A binding site spread across β-strands poses a mixed chemical problem: tyrosine rings and aliphatic side chains need covering, while neighboring charges and backbone groups need polar partners. The target here, a DUF4369 domain-containing protein from Flavobacteriaceae, presented such a surface to a nanobody.

Target sequence: MNRKVLILILGILILSNCKQNDGIEYSFEDVQVNKSDYYLTLPIGIEKNQIDSYEEGFYQYFIYSDKSYVAILRGGNATLELPKNENSETHSREQSVDRIRMIYGNVKTERKAEFDKAFDLMNENGLKKK

Starting nanobody: QVQLVESGGGSVQAGGSLRLSCAASGNISSLYSMGWFRQGPGKEREGVASIIWELDLRYYTDSVKGRFTISQDNAKNTIYLQMNSLKPEDTAMYFCAGRRGQGSNMDRVSSYDYWGRGTQVTVSS

All structures and binding effects described here were computed, and none was measured. Numbering is sequential along each chain, not by an antibody scheme, and residues belong to the binder unless labelled as the target's. Each round mutated the template, meaning the best design so far.

## Round 1

E54->A removed a CDR2 salt bridge to target K67, and G103->S altered a CDR3 glycine that grazed target D52. The variant was a poorer predicted binder. No reliable pose emerged, so either the lost charge or reduced loop flexibility could have been responsible.

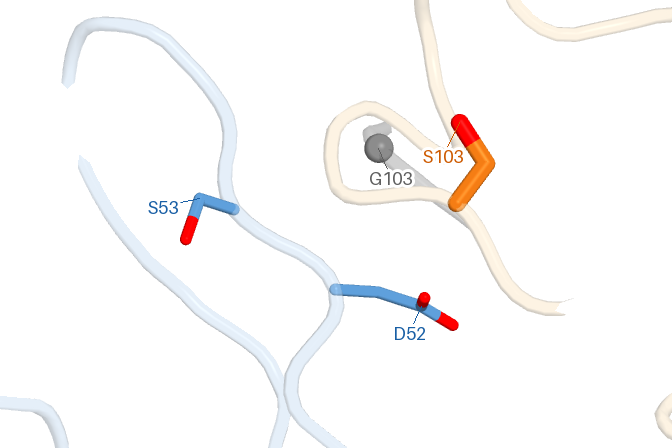
G103->S, with the old residue in gray, the new in orange and target D52 and S53 in blue. Only one of the repeated predictions is pictured each time, with dashes for its possible hydrogen bonds; the description keeps to bonds found in a majority of the models.

## Round 2

N105->R lengthened a CDR3 residue that rested against target Y54 and Y59. The modelled interface deteriorated. The nanobody could not be placed with confidence, but arginine may have been too bulky for the asparagine's niche.

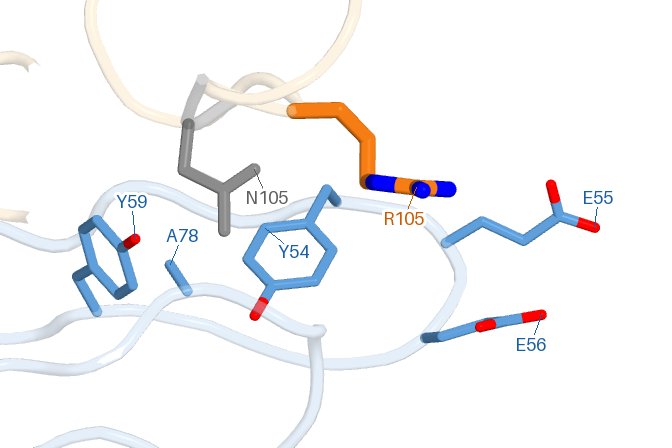
N105->R, overlaid on the earlier pose, near target Y54, E55 and Y59.

## Round 3

E54->S, R58->M and Y59->I changed CDR2, where E54 paired with target K67, R58 shared a backbone hydrogen bond with target E81, and Y59 lay against target Y59 and L80. Together they were predicted to destabilize the complex. Without a dependable structure, the losses of charge and aromatic surface could not be separated.

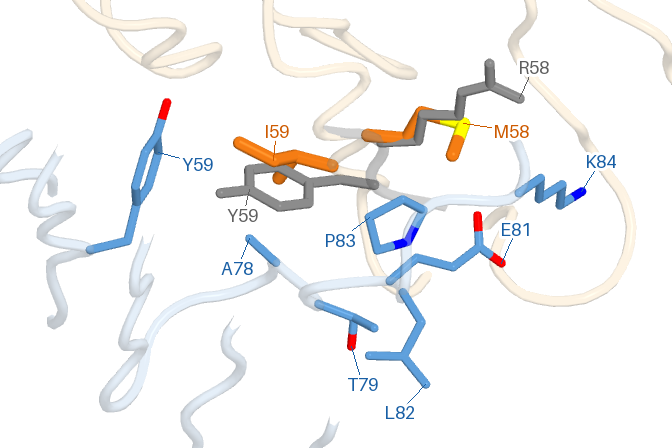
R58->M and Y59->I near target Y59, T79 and E81.

## Round 4

L55->I moved the branch point of a CDR2 side chain touching target I63 and Y69. The modelled interface improved greatly, and this became the template. I55 kept those partners and reached target K67, while D107 gained packing and a hydrogen bond with target Y54. The β-branched shape probably fitted this patch better and may have helped seat CDR3.

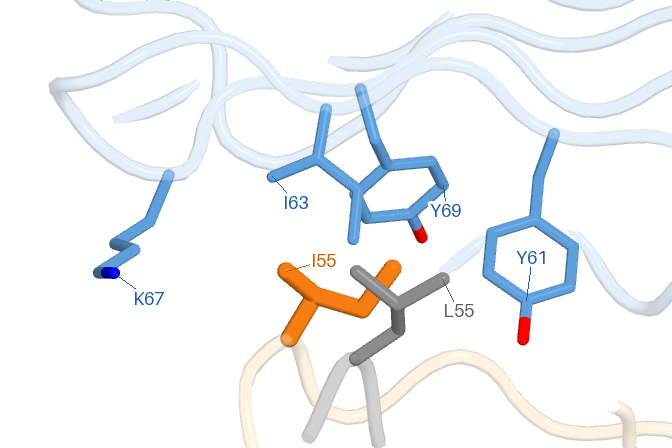
L55->I among target Y61, I63, K67 and Y69.

## Round 5

M106->V shortened a CDR3 residue in light contact with target Y59 and A78. The result was a much poorer predicted binder, with no trustworthy pose. Such faint contacts hardly explained the loss; perhaps valine disfavored this loop conformation.

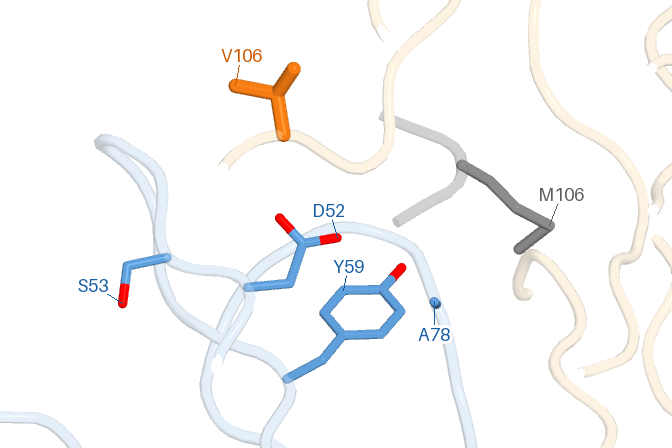
M106->V, overlaid on the earlier pose, near target D52, Y59 and A78.

## Round 6

D56->G and R58->K replaced CDR2 residues that brushed the target, D56 at target Y69 and R58 along target T79, L80 and E81. The pair was predicted to destabilize the complex strongly. The binding geometry was uncertain, leaving the cause unresolved.

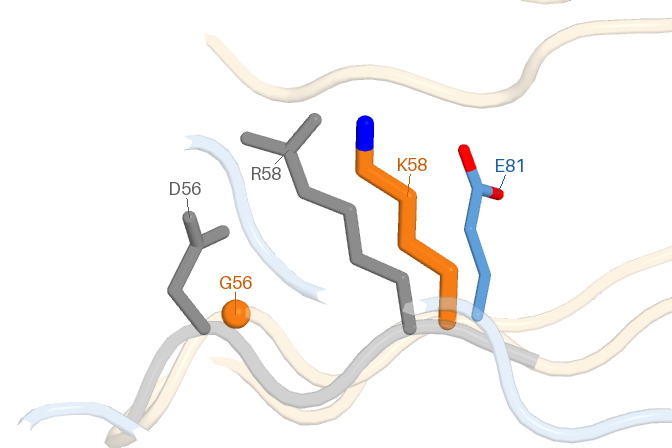
R58->K and D56->G with target E81.

## Round 7

N105->R and M106->V were combined. N105 had hydrogen-bonded through its backbone to target D52 and nestled against target D52, Y54 and Y59; M106 had skimmed target Y59 and A78. The modelled interface deteriorated sharply.

In a shifted pose, R105 met target S53 and Y54, and V106 paired with the backbone of target S53. These gains apparently failed to offset losing the contact from I55 to target K67 and the hydrogen bond from D107 to target Y54.

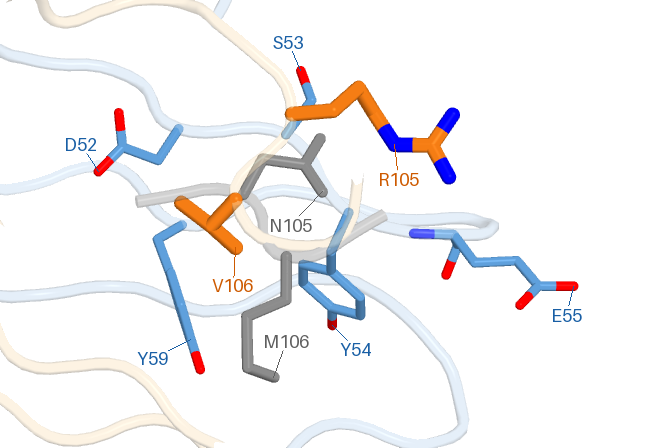
N105->R and M106->V near target D52, S53 and Y54, with the old binder overlaid on the new pose.

## Round 8

N105->R was tried alone on the I55 template, replacing the same contacts with target D52, Y54 and Y59. It gave a far poorer predicted binder. Arginine retained only target Y54, and the same I55 and D107 interactions disappeared, suggesting that this arrangement relied on the compact asparagine.

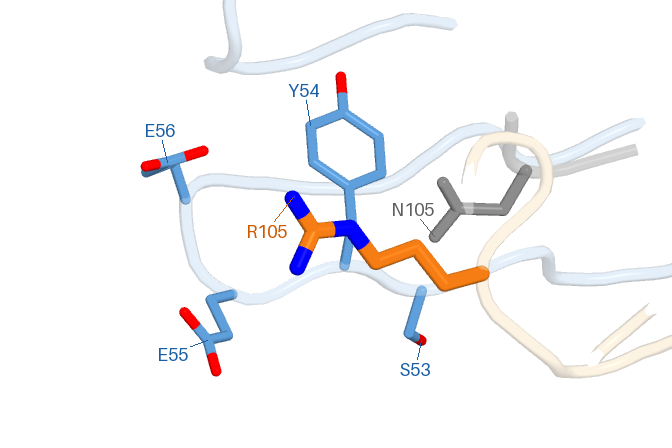
N105->R near target Y54 and E55, with the old binder overlaid on the new pose.

## Round 9

I52->V trimmed a CDR2 contact with target Y61, and R58->K changed the residue loosely adjoining target T79, L80 and E81. The modelled interface improved, and both were carried forward.

V52 still touched target Y61, while K58 formed a salt bridge and a backbone hydrogen bond with target E81. D107 also gained a hydrogen bond to target Y59. Charge pairing plausibly helped, although neither mutation was isolated and K58 had fared badly alongside G56.

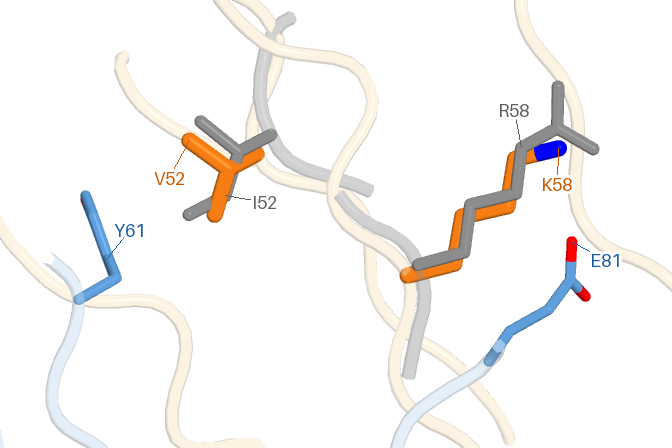
R58->K and I52->V with target Y61 and E81.

## Round 10

I55->W put an indole where isoleucine sat against target Y61, I63 and Y69. This was predicted to destabilize the complex severely. No convincing pose remained, probably because a patch suited to aliphatic side chains lacked room for tryptophan.

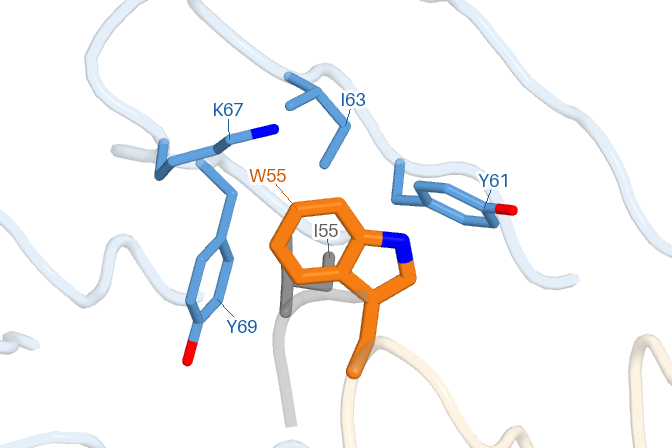
I55->W among target Y61, I63, K67 and Y69.

## Round 11

S104->G and N105->R changed residues whose backbones hydrogen-bonded to target D52; N105 also leaned on target Y54 and Y59. The variant was a much poorer predicted binder, with no well-defined placement. Extra flexibility next door apparently did not help accommodate arginine.

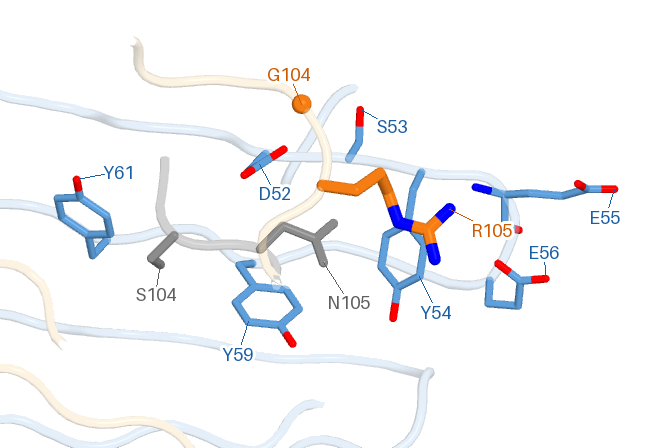
N105->R and S104->G, overlaid on the earlier pose, near target D52, Y54 and Y59.

## Round 12

Y32->N replaced a CDR1 ring that by then had no lasting target contact, and Q102->S shortened a CDR3 residue hydrogen-bonded to target Q50. The pair was predicted to stabilize the complex and entered the template. N32 hydrogen-bonded to target Y61, while S102 preserved the bond to target Q50. Smaller polar groups may have reached these partners more easily, though their separate contributions were unknown.

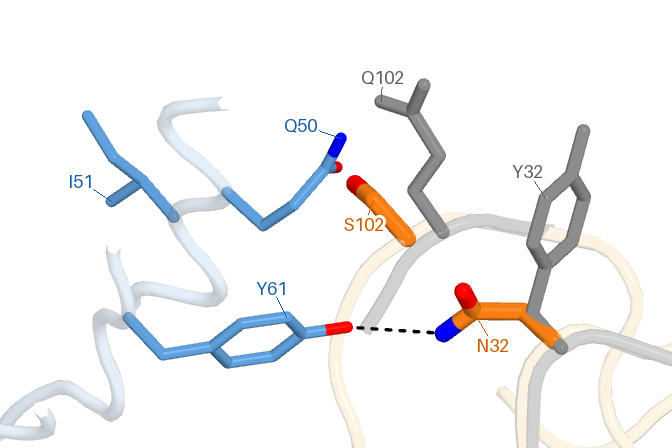
Q102->S and Y32->N with target Q50, I51 and Y61.

## Round 13

D56->G, N105->R and M106->V came together. D56 had no persistent partner, N105 engaged target D52, Y54 and Y59, and M106 touched target A78 while its backbone hydrogen-bonded to target Y59. The modelled interface improved, giving a new template.

The pose shifted: R105 formed a salt bridge with target E55, and V106 lay against target D52 and Y54 and paired with the backbone of target S53. G56 grazed target T79 and L80, while L57 moved from target Y61 and Y69 to target Y59. Each mutation had appeared in poorer variants, so the benefit probably depended on their combination, the mutations retained since round 7, or both.

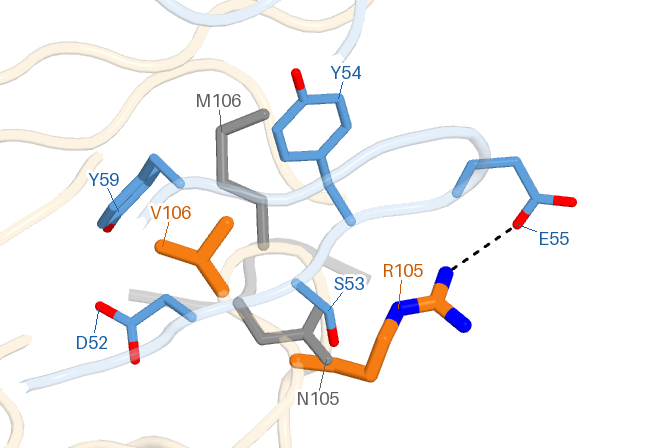
N105->R and M106->V near target S53, Y54 and E55, with the old binder overlaid on the new pose.

## Round 14

R99->Y and R105->Q removed CDR3 salt bridges to target D52 and E55, respectively. A far poorer predicted binder resulted. The pose moved, Y99 found no stable partner, Q105 only brushed target Y54, and N32 lost its bond to target Y61. This acidic stretch seemed to need positive charge from at least one of these positions.

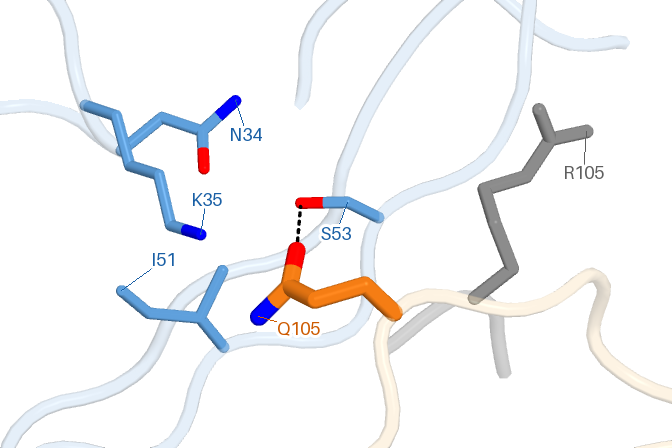
R105->Q with target N34, K35, I51 and S53, the old binder overlaid on the new pose.

## Round 15

W53->L and V109->P changed residues without sustained target contacts, while I55->L restored leucine against target Y61, I63 and Y69. Predicted binding was essentially unchanged, and the template stayed. L53 and P109 remained unengaged; L55 kept target Y61 and Y69 but not I63. Isoleucine's earlier advantage may have depended on the pose, or been masked here by the accompanying mutations.

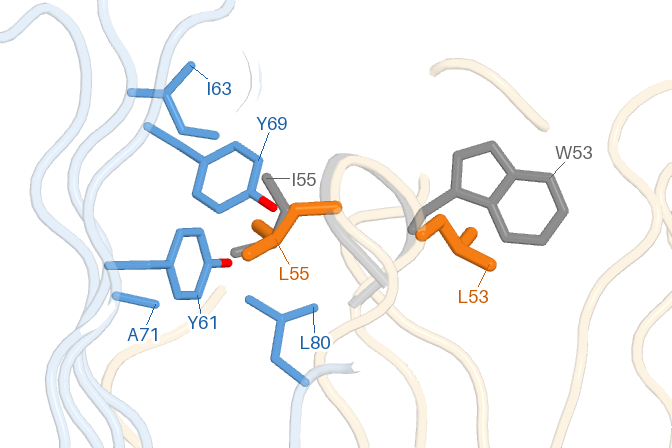
I55->L and W53->L near target Y61, I63 and Y69.

## Round 16

S102->Q reverted the serine hydrogen-bonded to target Q50, and R108->H replaced an arginine skirting target E55. The modelled interface held about level, so neither was kept. Q102 made only glancing contacts from target N49 to D52, and H108 had no regular partner, suggesting that both positions were tolerant.

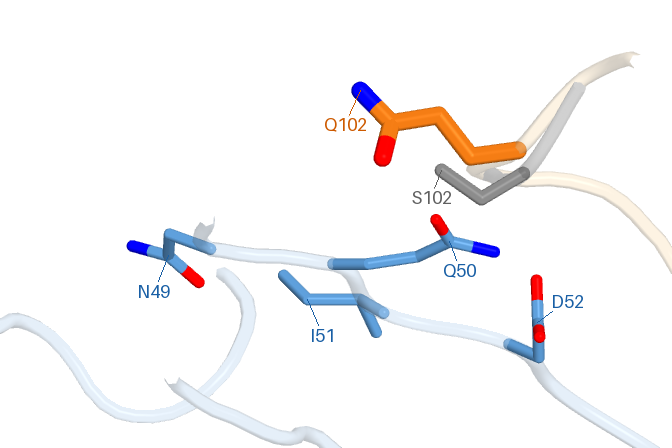
S102->Q beside target N49, Q50, I51 and D52.

## Round 17

V52->P altered a residue resting on target Y59 and Y61, and S104->G one paired with the backbone of target S53. The modelled interface deteriorated markedly. Those contacts survived, although N32 lost its hydrogen bond to target Y61. Local contacts thus explained little; proline may have strained CDR2, or glycine loosened CDR3.

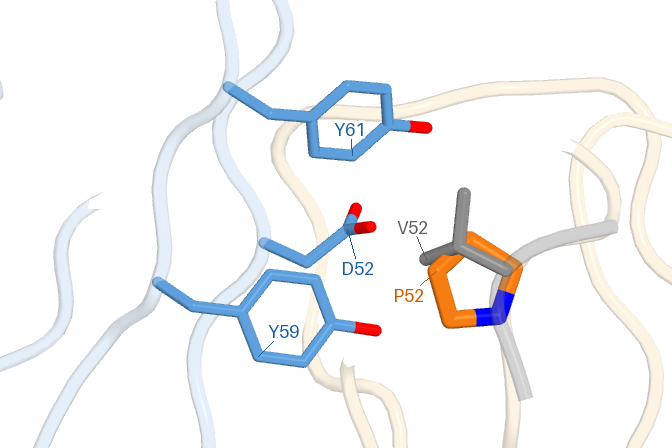
V52->P near target D52, Y59 and Y61.

## The resulting design

The round 13 template was the best overall, and a far better predicted binder than the start. It carried Y32->N, I52->V, L55->I, D56->G, R58->K, Q102->S, N105->R and M106->V.

Final nanobody: QVQLVESGGGSVQAGGSLRLSCAASGNISSLNSMGWFRQGPGKEREGVASIVWEIGLKYYTDSVKGRFTISQDNAKNTIYLQMNSLKPEDTAMYFCAGRRGSGSRVDRVSSYDYWGRGTQVTVSS

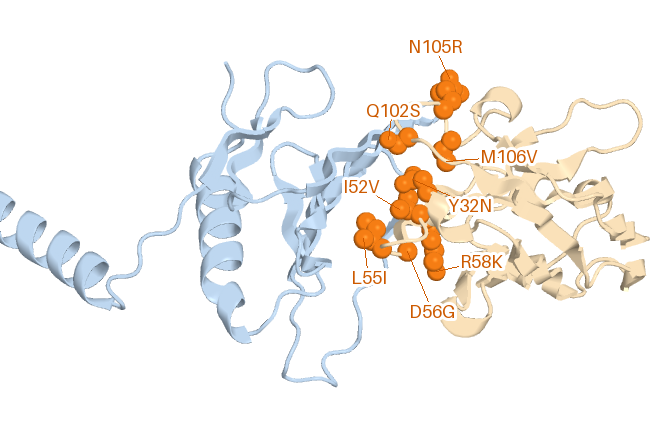
The final complex, with the target pale blue, the binder pale orange and mutated side chains as orange spheres.

The predictions favored moderately sized aliphatic side chains at binder positions 52, 55 and 57, covering target Y59, Y61, I63 and Y69. Complementary charges surrounded them: E54 for target K48 and K67, K58 for target E81, R99 for target D52 and R105 for target E55. Small polar residues served at 32 and, less critically, 102. Backbone pairing joined K58 and Y60 to target T79 and N77, and G103, S104 and V106 to target I51 and S53.

The predictions disfavored tryptophan at 55, neutralizing 99 and 105 together, and combining proline at 52 with glycine at 104. Arginine at 105 and valine at 106 were favored only as a set with G56 on the later template, and neither was tolerated when introduced alone.